Student: The target is a FliH/SctL family protein from Clostridioides.

Target sequence: MKNQANLILLQANEKMTEYIKEKNKEIVRLAINMASSVLKKHFEDEESMSDLLKQIIQDYEGSSSFIVRCNSFYKDNIEKEFELFKEETSLKSSVFVIADDSIDKGNAIIQKENGRIIVGIDCAMEKLKEELLGE

Starting minibinder: SRRRRRRAIRRLLLEFLRTEAAMQALEEDGDDPDARELYRQLKPRAKALIPALVEVVRELAAGDAQ

Predicted starting complex, target first:
């Protein structure tokens, strides 16, 4: 009798623990989906990519030149804004843009002297997934 | 308001994108001690952004149930 009662309580506790874990995962998945939506909306603006790139280069500043691969939607704005940004901040870095329409809006690949940076919606959502779900 | 919460989420997400990209770049320069120090400074900020984003989204989901 005591062994059966203990087993039932253990099994009930395991079921409750699993239920709570699954509900937490559902909330995290919702958060990731909403985050993706918010970013997609933001990156519909032509200025969005150049604004992001300026901030990245200001935080890093370890290379003299960058080649940015991104959707053609952003190319003219990036070229214009970085010419102005370079003059205003005395930035010595050069930025070249290669249009690549196989890269979705909101994503970019930045090639620098010592490697490359993958940036944008898809990379960020994978990072959130790894941090919050362990996948 | 919903608009204010959306702008807060957007701001946190963009800071996350920016910080993760900067850390990627600094990892590529791992032999430079200045790069290592900046990485050490940025990593806690990047990690703190994730729970903050989840909390703001949870608040949005709760408000939308009204």
């Amino acid at each position: 009798m005591k062994n059966q009662a203990n087993l039932i309580l253990l099994q009930a506790n395991e079921k409750m623990t699993e239920y709570i874990k699954e509900k937490n995962k559902e909330i995290v998945r919702l958060a990731i989906n909403m985050a993706s939506s918010v970013l997609k909306k933001h990156f519909e603006d032509e200025e969005s990519m150049s604004d992001l790139l300026k901030q990245i280069i200001q935080d890093y500043e370890g290379s003299s030149s960058f080649i940015v691969r991104c959707n053609s939607f952003y190319k003219d704005n990036i070229e214009k804004e970085f010419e102005l940004f370079k003059e205003e901040t005395s930035l010595k870095s050069s930025v070249f843009v290669i249009a690549d329409d196989s890269i979705d809006k909101g994503n970019a690949i930045i090639q620098k002297e010592n490697g490359r940076i993958i940036v944008g919606i898809d990379c960020a959502m994978e990072k959130l997934k790894e941090e919050l779900l362990g996948e | 308001s919903r608009r204010r919460r959306r702008r807060a989420i957007r701001r946190l997400l963009l800071e996350f994108l920016r910080t993760e990209a900067a850390m990627q770049a600094l990892e590529e320069d791992g032999d430079d001690p200045d790069a290592r120090e900046l990485y050490r400074q940025l990593k806690p900020r990047a990690k703190a952004l994730i729970p903050a984003l989840v909390e703001v989204v949870r608040e949005l989901a709760a408000g939308d149930a009204q």

Tutor: Every structure and binding outcome here is a computational prediction, and none comes from an experiment.

Student: The first step is A25I. In the binder's first helix, A25 lies against target Y60, K112 and I117, and its backbone hydrogen-bonds to K112. Does the change favour or disfavour binding?

Tutor: It is predicted to disfavour binding, so the starting design remains our reference, the best so far. Isoleucine touches the same residues but loses the hydrogen bond. Its branch beside the backbone may fit awkwardly here.

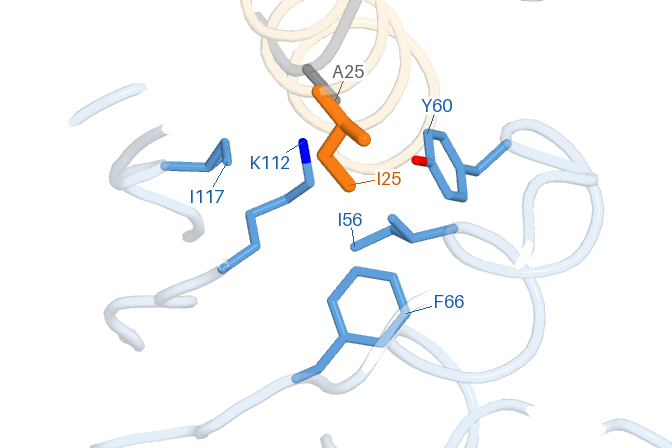
A25I near target Y60, K112 and I117, with the old side chain gray, the new one orange and target residues blue. These views use one predicted model apiece and draw its polar contacts as dashes; the text goes by what most predictions agree on, which may be fewer bonds.

Student: D64, in the binder's second helix, has no steady target contact. True or false: with D64L, the design binds less well than the reference.

Tutor: False; it is predicted to bind better, and D64L is kept. Leucine reaches target I27, L30, A31 and M34, a nonpolar patch that probably welcomes it more than a charged aspartate.

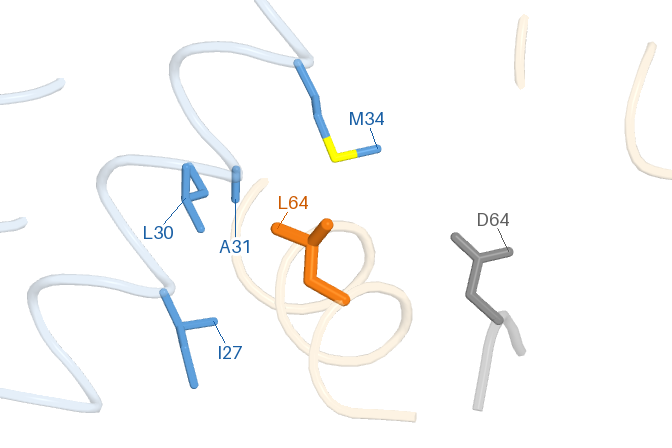
D64L beside target I27, L30, A31 and M34, with the old binder overlaid on the new pose.

Student: Binder E20 touches target K127, and binder R45 grazes target D59. Binder E28 salt-bridges to target K112, touches G115 and hydrogen-bonds to the R116 backbone. Does E20I+E28N+R45F improve affinity?

Tutor: No, predicted affinity drops sharply, and the reference stands. No reliable complex emerges, so the new contacts are unknown. Removing three charges near oppositely charged target residues may hurt, but no single change can be blamed.

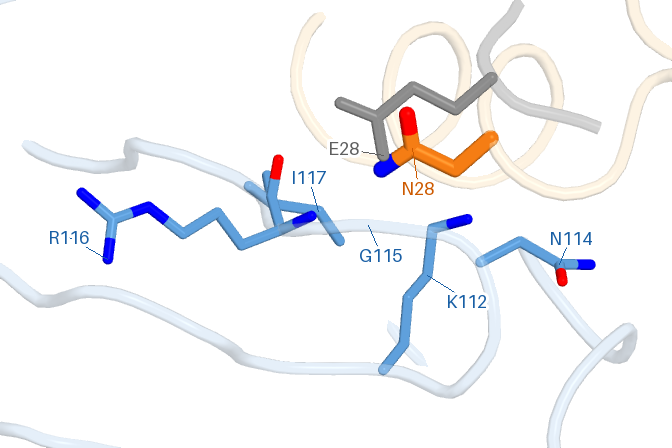
E28N overlaid on the earlier pose, near target K112, G115 and R116.

Student: Binder L14 nestles against target L39, H42 and F43. How does L14I affect binding?

Tutor: It strongly disfavours modelled binding, so leucine stays. Isoleucine keeps target L39 and H42 but misses F43. Since the two side chains are equal in size, shape seems to be what matters.

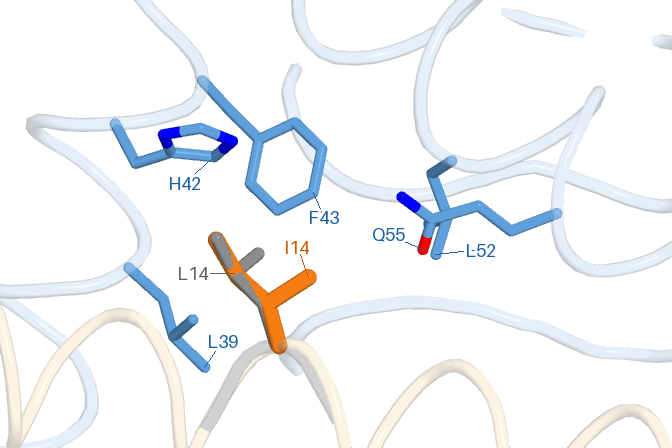
L14I beside target L39, H42 and F43.

Student: Besides those L14 contacts, binder R10 touches target V38 and H42, and binder F16 touches target A124 and K127. True or false: R10Y+L14Q+F16E weakens binding.

Tutor: True, it is predicted to bind far less well and is discarded. The binder cannot be placed with confidence. Making two hydrophobic interface residues polar is a plausible cause, though the three effects are not separated.

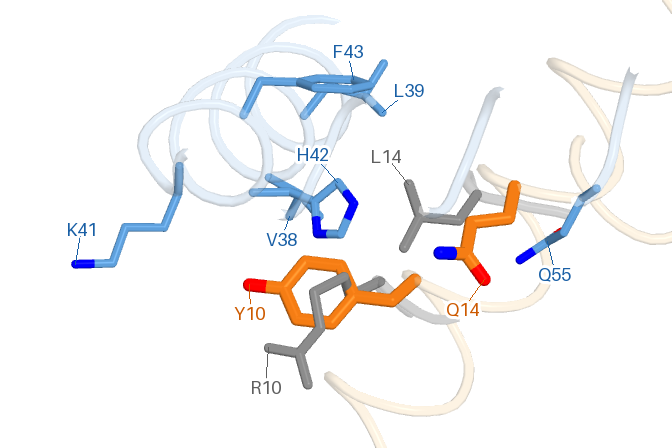
L14Q and R10Y near target V38, L39, H42 and F43.

Student: Binder Q24 rests on target I117 and hydrogen-bonds to the I118 backbone. Can you tell me whether Q24N improves affinity?

Tutor: It does not; computed affinity falls steeply, so glutamine stays. Asparagine keeps the hydrogen bond but loses I117, while binder A21 and A25 lose target V119 and K112, respectively. The shorter side chain may hold its bond at the expense of nearby packing.

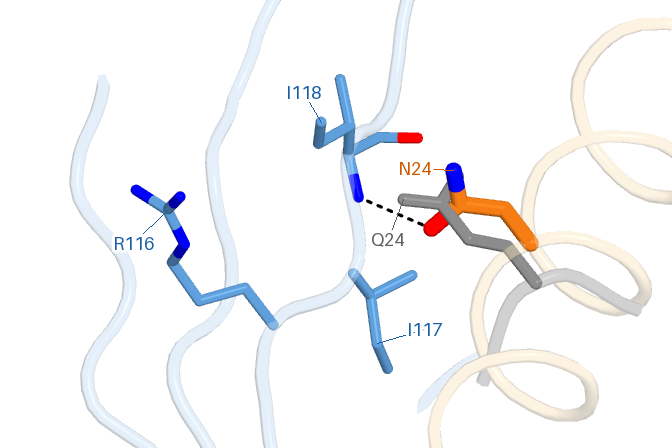
Q24N beside target R116, I117 and I118.

Student: Binder R45 only brushes target D59. Does R45F alone favour or disfavour binding?

Tutor: It heavily disfavours predicted binding and is dropped. Phenylalanine finds no steady partner, and contacts shift elsewhere, with binder L64 losing target A31. A positive charge near D59 may help, but so faint a contact hardly explains so large a loss.

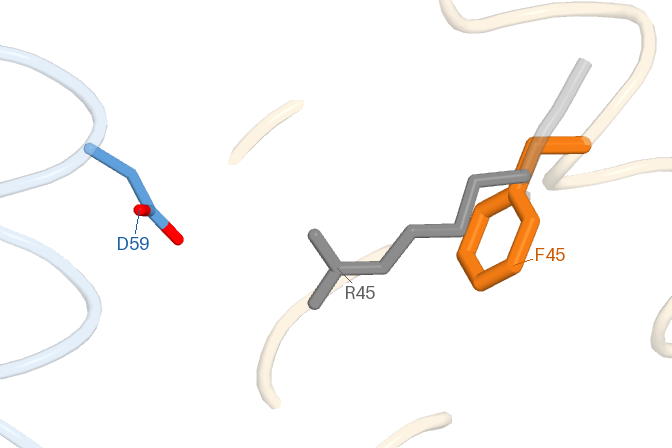
R45F with target D59.

Student: Binder L26 leans on target Y60. True or false: with L26N, the design no longer binds as well as the reference.

Tutor: True, expected binding is much weaker, and leucine stays. Asparagine scarcely reaches Y60, and binder D34 ends up near the like charge of target E61. The tyrosine ring probably needs nonpolar cover.

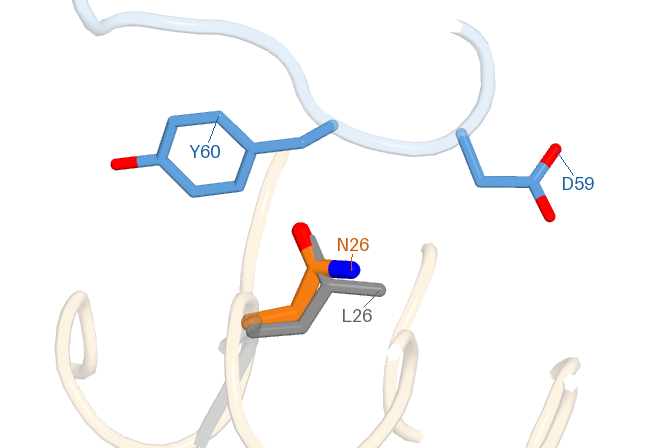
L26N beside target D59 and Y60.

Student: Binder R10 touches target V38 and H42, binder A25 touches target Y60, K112 and I117, and binder P51 has no steady contact. Does R10E+A25L+P51Q improve affinity?

Tutor: Yes, predicted affinity improves, and all three changes enter the reference. E10 keeps both partners and hydrogen-bonds to H42. L25 retains alanine's contacts, including the backbone bond, and adds target F66, while Q51 just grazes target E131. Binder R45 also gains a salt bridge to target D59. Filling the space by F66 may help, but the credit belongs to the set.

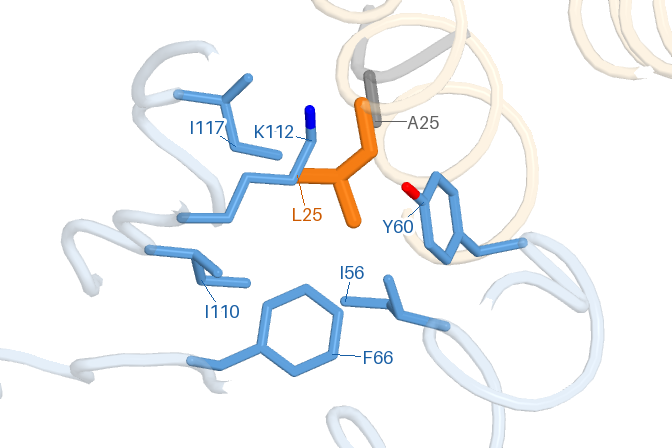
A25L among target Y60, F66, K112 and I117.

Student: Binder A22 now sits against target D59. What does A22Q do to binding?

Tutor: It disfavours binding in the prediction, so alanine stays. Glutamine hydrogen-bonds to the target Q55 backbone, but binder R18 loses its salt bridge to D59, and binder L25 loses target F66 and its bond to K112. The extra bulk may displace these neighbours.

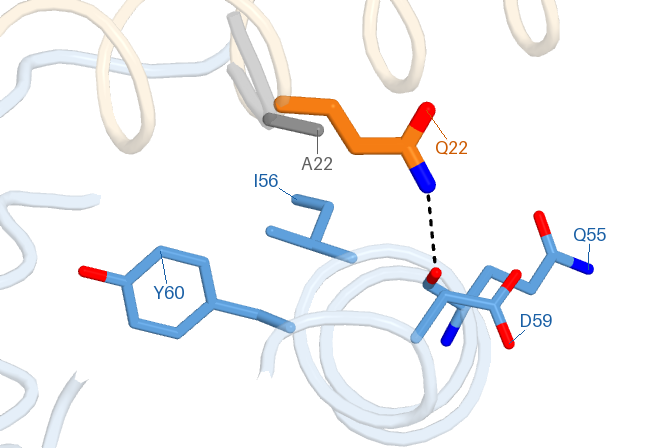
A22Q near target Q55, I56, D59 and Y60.

Student: Binder R6 touches target V38, and binder L38 touches target Y60 and E61. Binder D29 hydrogen-bonds to target Y60 and N114 and salt-bridges to K112. True or false: R6F+D29N+L38A weakens binding.

Tutor: True, modelled binding is far weaker, and the reference holds. F6 adds target M34, but N29 keeps only Y60, and A38 has no steady contact. Losing the aspartate's polar network or the leucine's packing could each contribute.

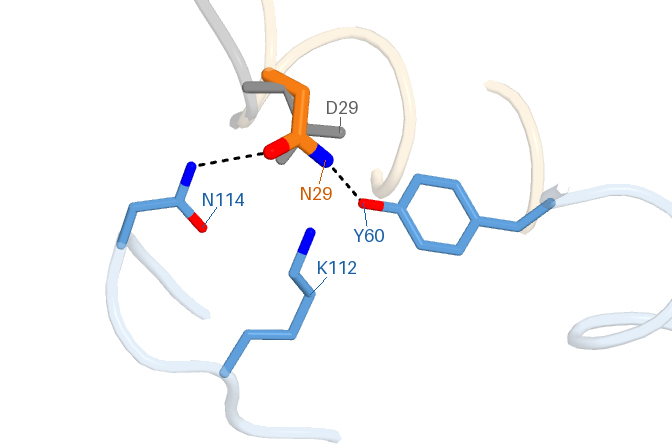
D29N beside target Y60, K112 and N114.

Student: Binder L25 contacts target Y60, F66, K112 and I117. Does L25I raise affinity?

Tutor: No, computed affinity drops greatly, so leucine stays. Isoleucine loses F66 and K112, including the backbone bond, and farther away binder L14 loses target L39 and F43. Isoleucine now trails both alanine and leucine here, suggesting that its early branch disturbs how the helix sits.

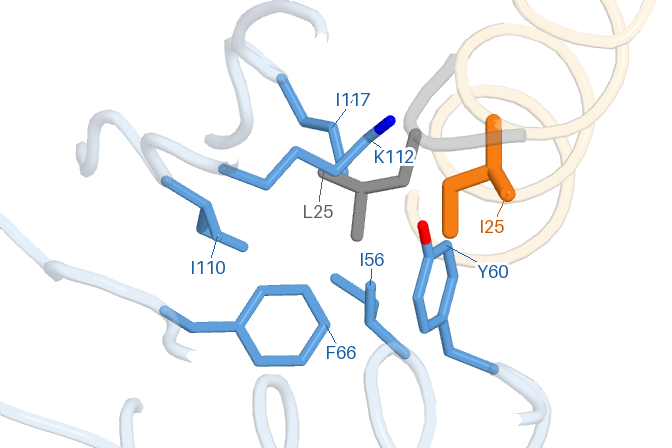
L25I among target Y60, F66, K112 and I117.

Student: Binder R6 touches only target V38. Does R6L favour or disfavour binding?

Tutor: It favours predicted binding and joins the reference. Leucine covers both M34 and V38 of the target, while binder R2 gains M34 and binder I9 gains target A35. This nonpolar stretch of target helix probably suits leucine better than arginine.

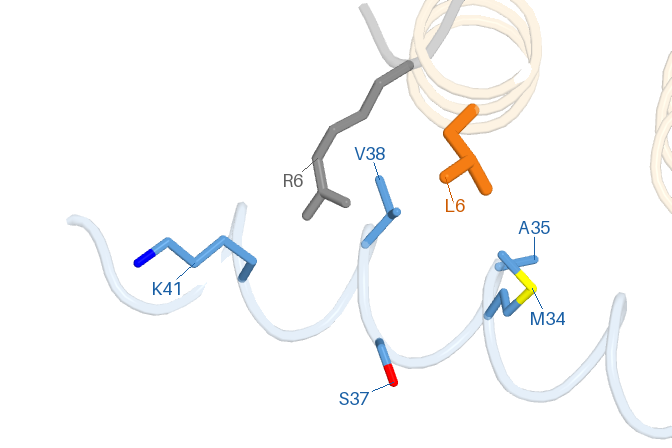
R6L beside target M34, A35 and V38.

Student: Binder A22 touches target D59, binder A61 touches target I27 and V28, and binder L64 touches target L30, A31 and M34. True or false: A22G+A61G+L64K binds less well than the reference.

Tutor: True, by a wide predicted margin, and it is set aside. There is no dependable bound arrangement to inspect. Glycines can destabilise helices, and lysine brings charge to a nonpolar patch, so any of the three might contribute.

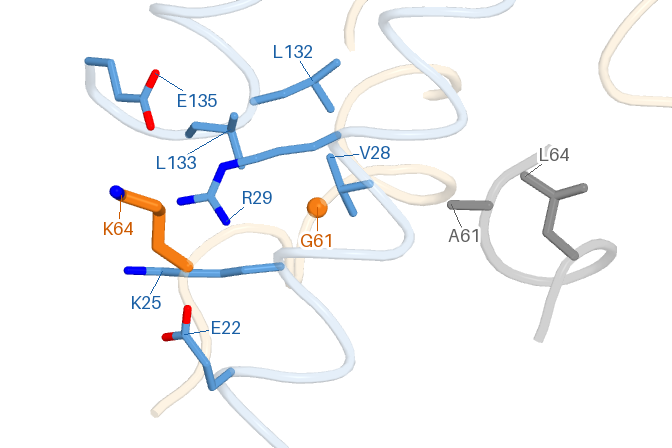
L64K and A61G overlaid on the earlier pose, near target K25, V28, R29 and L132.

Student: Binder R2 lies against target M34. Can you tell me whether R2A improves affinity?

Tutor: Expected affinity is about steady, and the reference keeps R2. Alanine makes no lasting target contact, which suggests that this touch near the binder's tip contributes little.

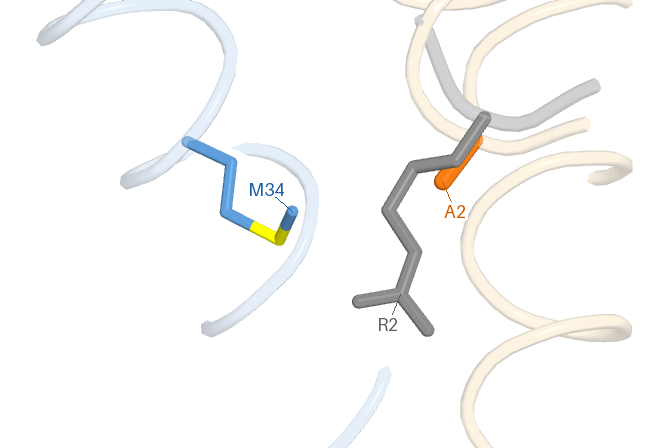
R2A with target M34.

Student: Binder R18 touches target Q55 and salt-bridges to D59, binder E28 touches target G115, and binder L64 covers target L30, A31 and M34. How does R18Y+E28M+L64M affect binding?

Tutor: It strongly disfavours computed binding, so none is kept. Y18 trades the salt bridge for packing that extends to target L52 and I56, M28 spreads over target K112 and N114 through I117, and M64 adds target I27. However, binder L6 loses target M34 and V38. Local gains may come at the cost of the overall fit, though the responsible change is unclear.

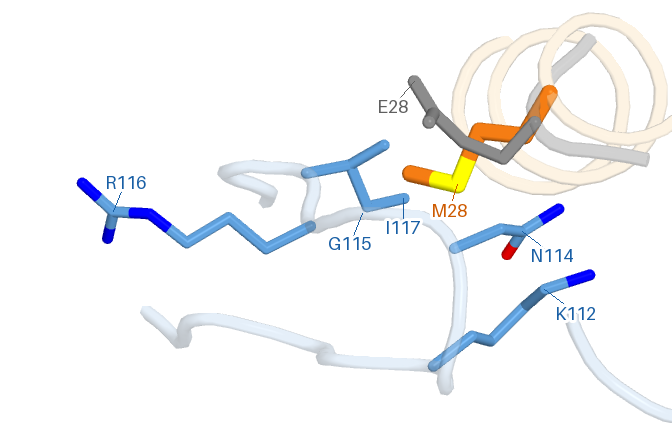
E28M beside target K112, N114, G115, R116 and I117.

Student: Binder R18 thus still meets target Q55 and D59. True or false: R18W weakens binding.

Tutor: False; it is predicted to bind about as well, and the reference keeps arginine. Tryptophan lies across target L52, Q55 and I56 and hydrogen-bonds to D59, which may offset the lost salt bridge.

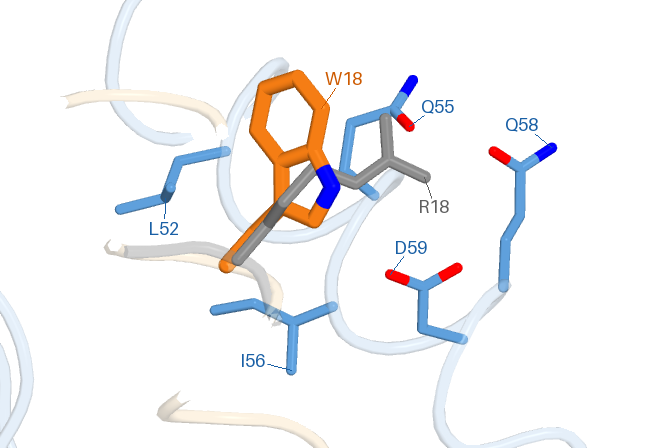
R18W near target L52, Q55, I56 and D59.

Student: Binder L6 covers target M34 and V38. Does L6I improve affinity?

Tutor: No, modelled affinity drops, and leucine stays. Isoleucine only skims both residues, and binder L14 loses target L39. Being hydrophobic is apparently not enough without the shape to reach this surface.

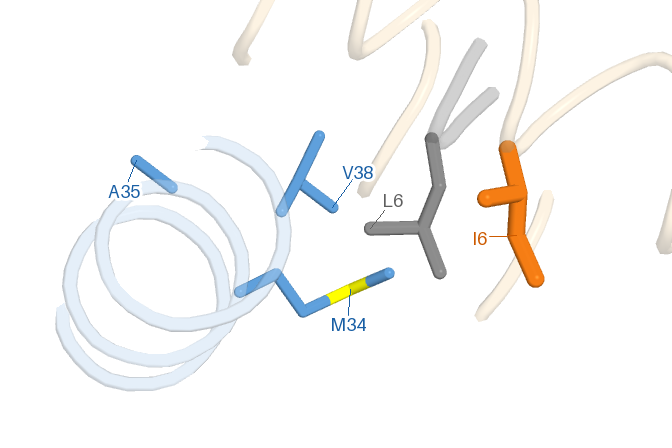
L6I beside target M34, A35 and V38.

Student: Binder V57 sits against target A31, L128 and L132. Does V57T favour or disfavour binding?

Tutor: It does neither in the prediction, so valine stays. Threonine keeps A31 and L132 but loses L128. Its similar shape probably preserves enough packing despite the polar hydroxyl.

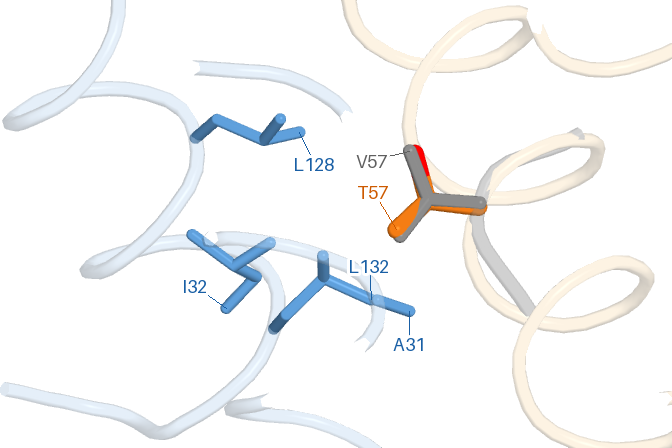
V57T near target A31, L128 and L132.

Student: Which design is best overall?

Tutor: The one carrying R6L+R10E+A25L+P51Q+D64L. It is predicted to bind far better than the start, with a confidently modelled interface.

Final sequence: SRRRRLRAIERLLLEFLRTEAAMQLLEEDGDDPDARELYRQLKPRAKALIQALVEVVRELAAGLAQ

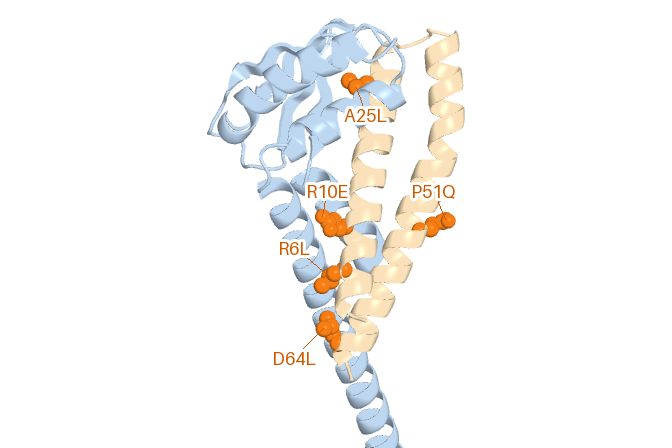
The whole final complex, with the target pale blue, the binder pale orange and side chains that differ from the start as orange spheres.

Student: What does this target want from a binder?

Tutor: The predictions favour well-shaped nonpolar side chains along both binder helices. Leucines at binder positions 6 and 64 each help on their own, covering the target helix from L30 to V38. Binder L14 and L17 meet target L39 and F43, while binder L25 and L26 cover target Y60, with L25 also reaching F66.

Among polar contacts, they favour glutamine over asparagine at binder position 24, beside target I117, and arginine over phenylalanine at 45, near target D59. The best design also pairs binder E10 with target H42, and binder D29 with target Y60, K112 and N114, although neither position is changed alone. Binder positions 2, 18 and 57 tolerate alanine, tryptophan and threonine, respectively.

In the binder, the predictions argue against isoleucine at 6, 14 or 25, polar asparagine at 26, and enlarging A22 to glutamine. Judge each change across the whole interface, because a side chain can gain contacts while others lose theirs.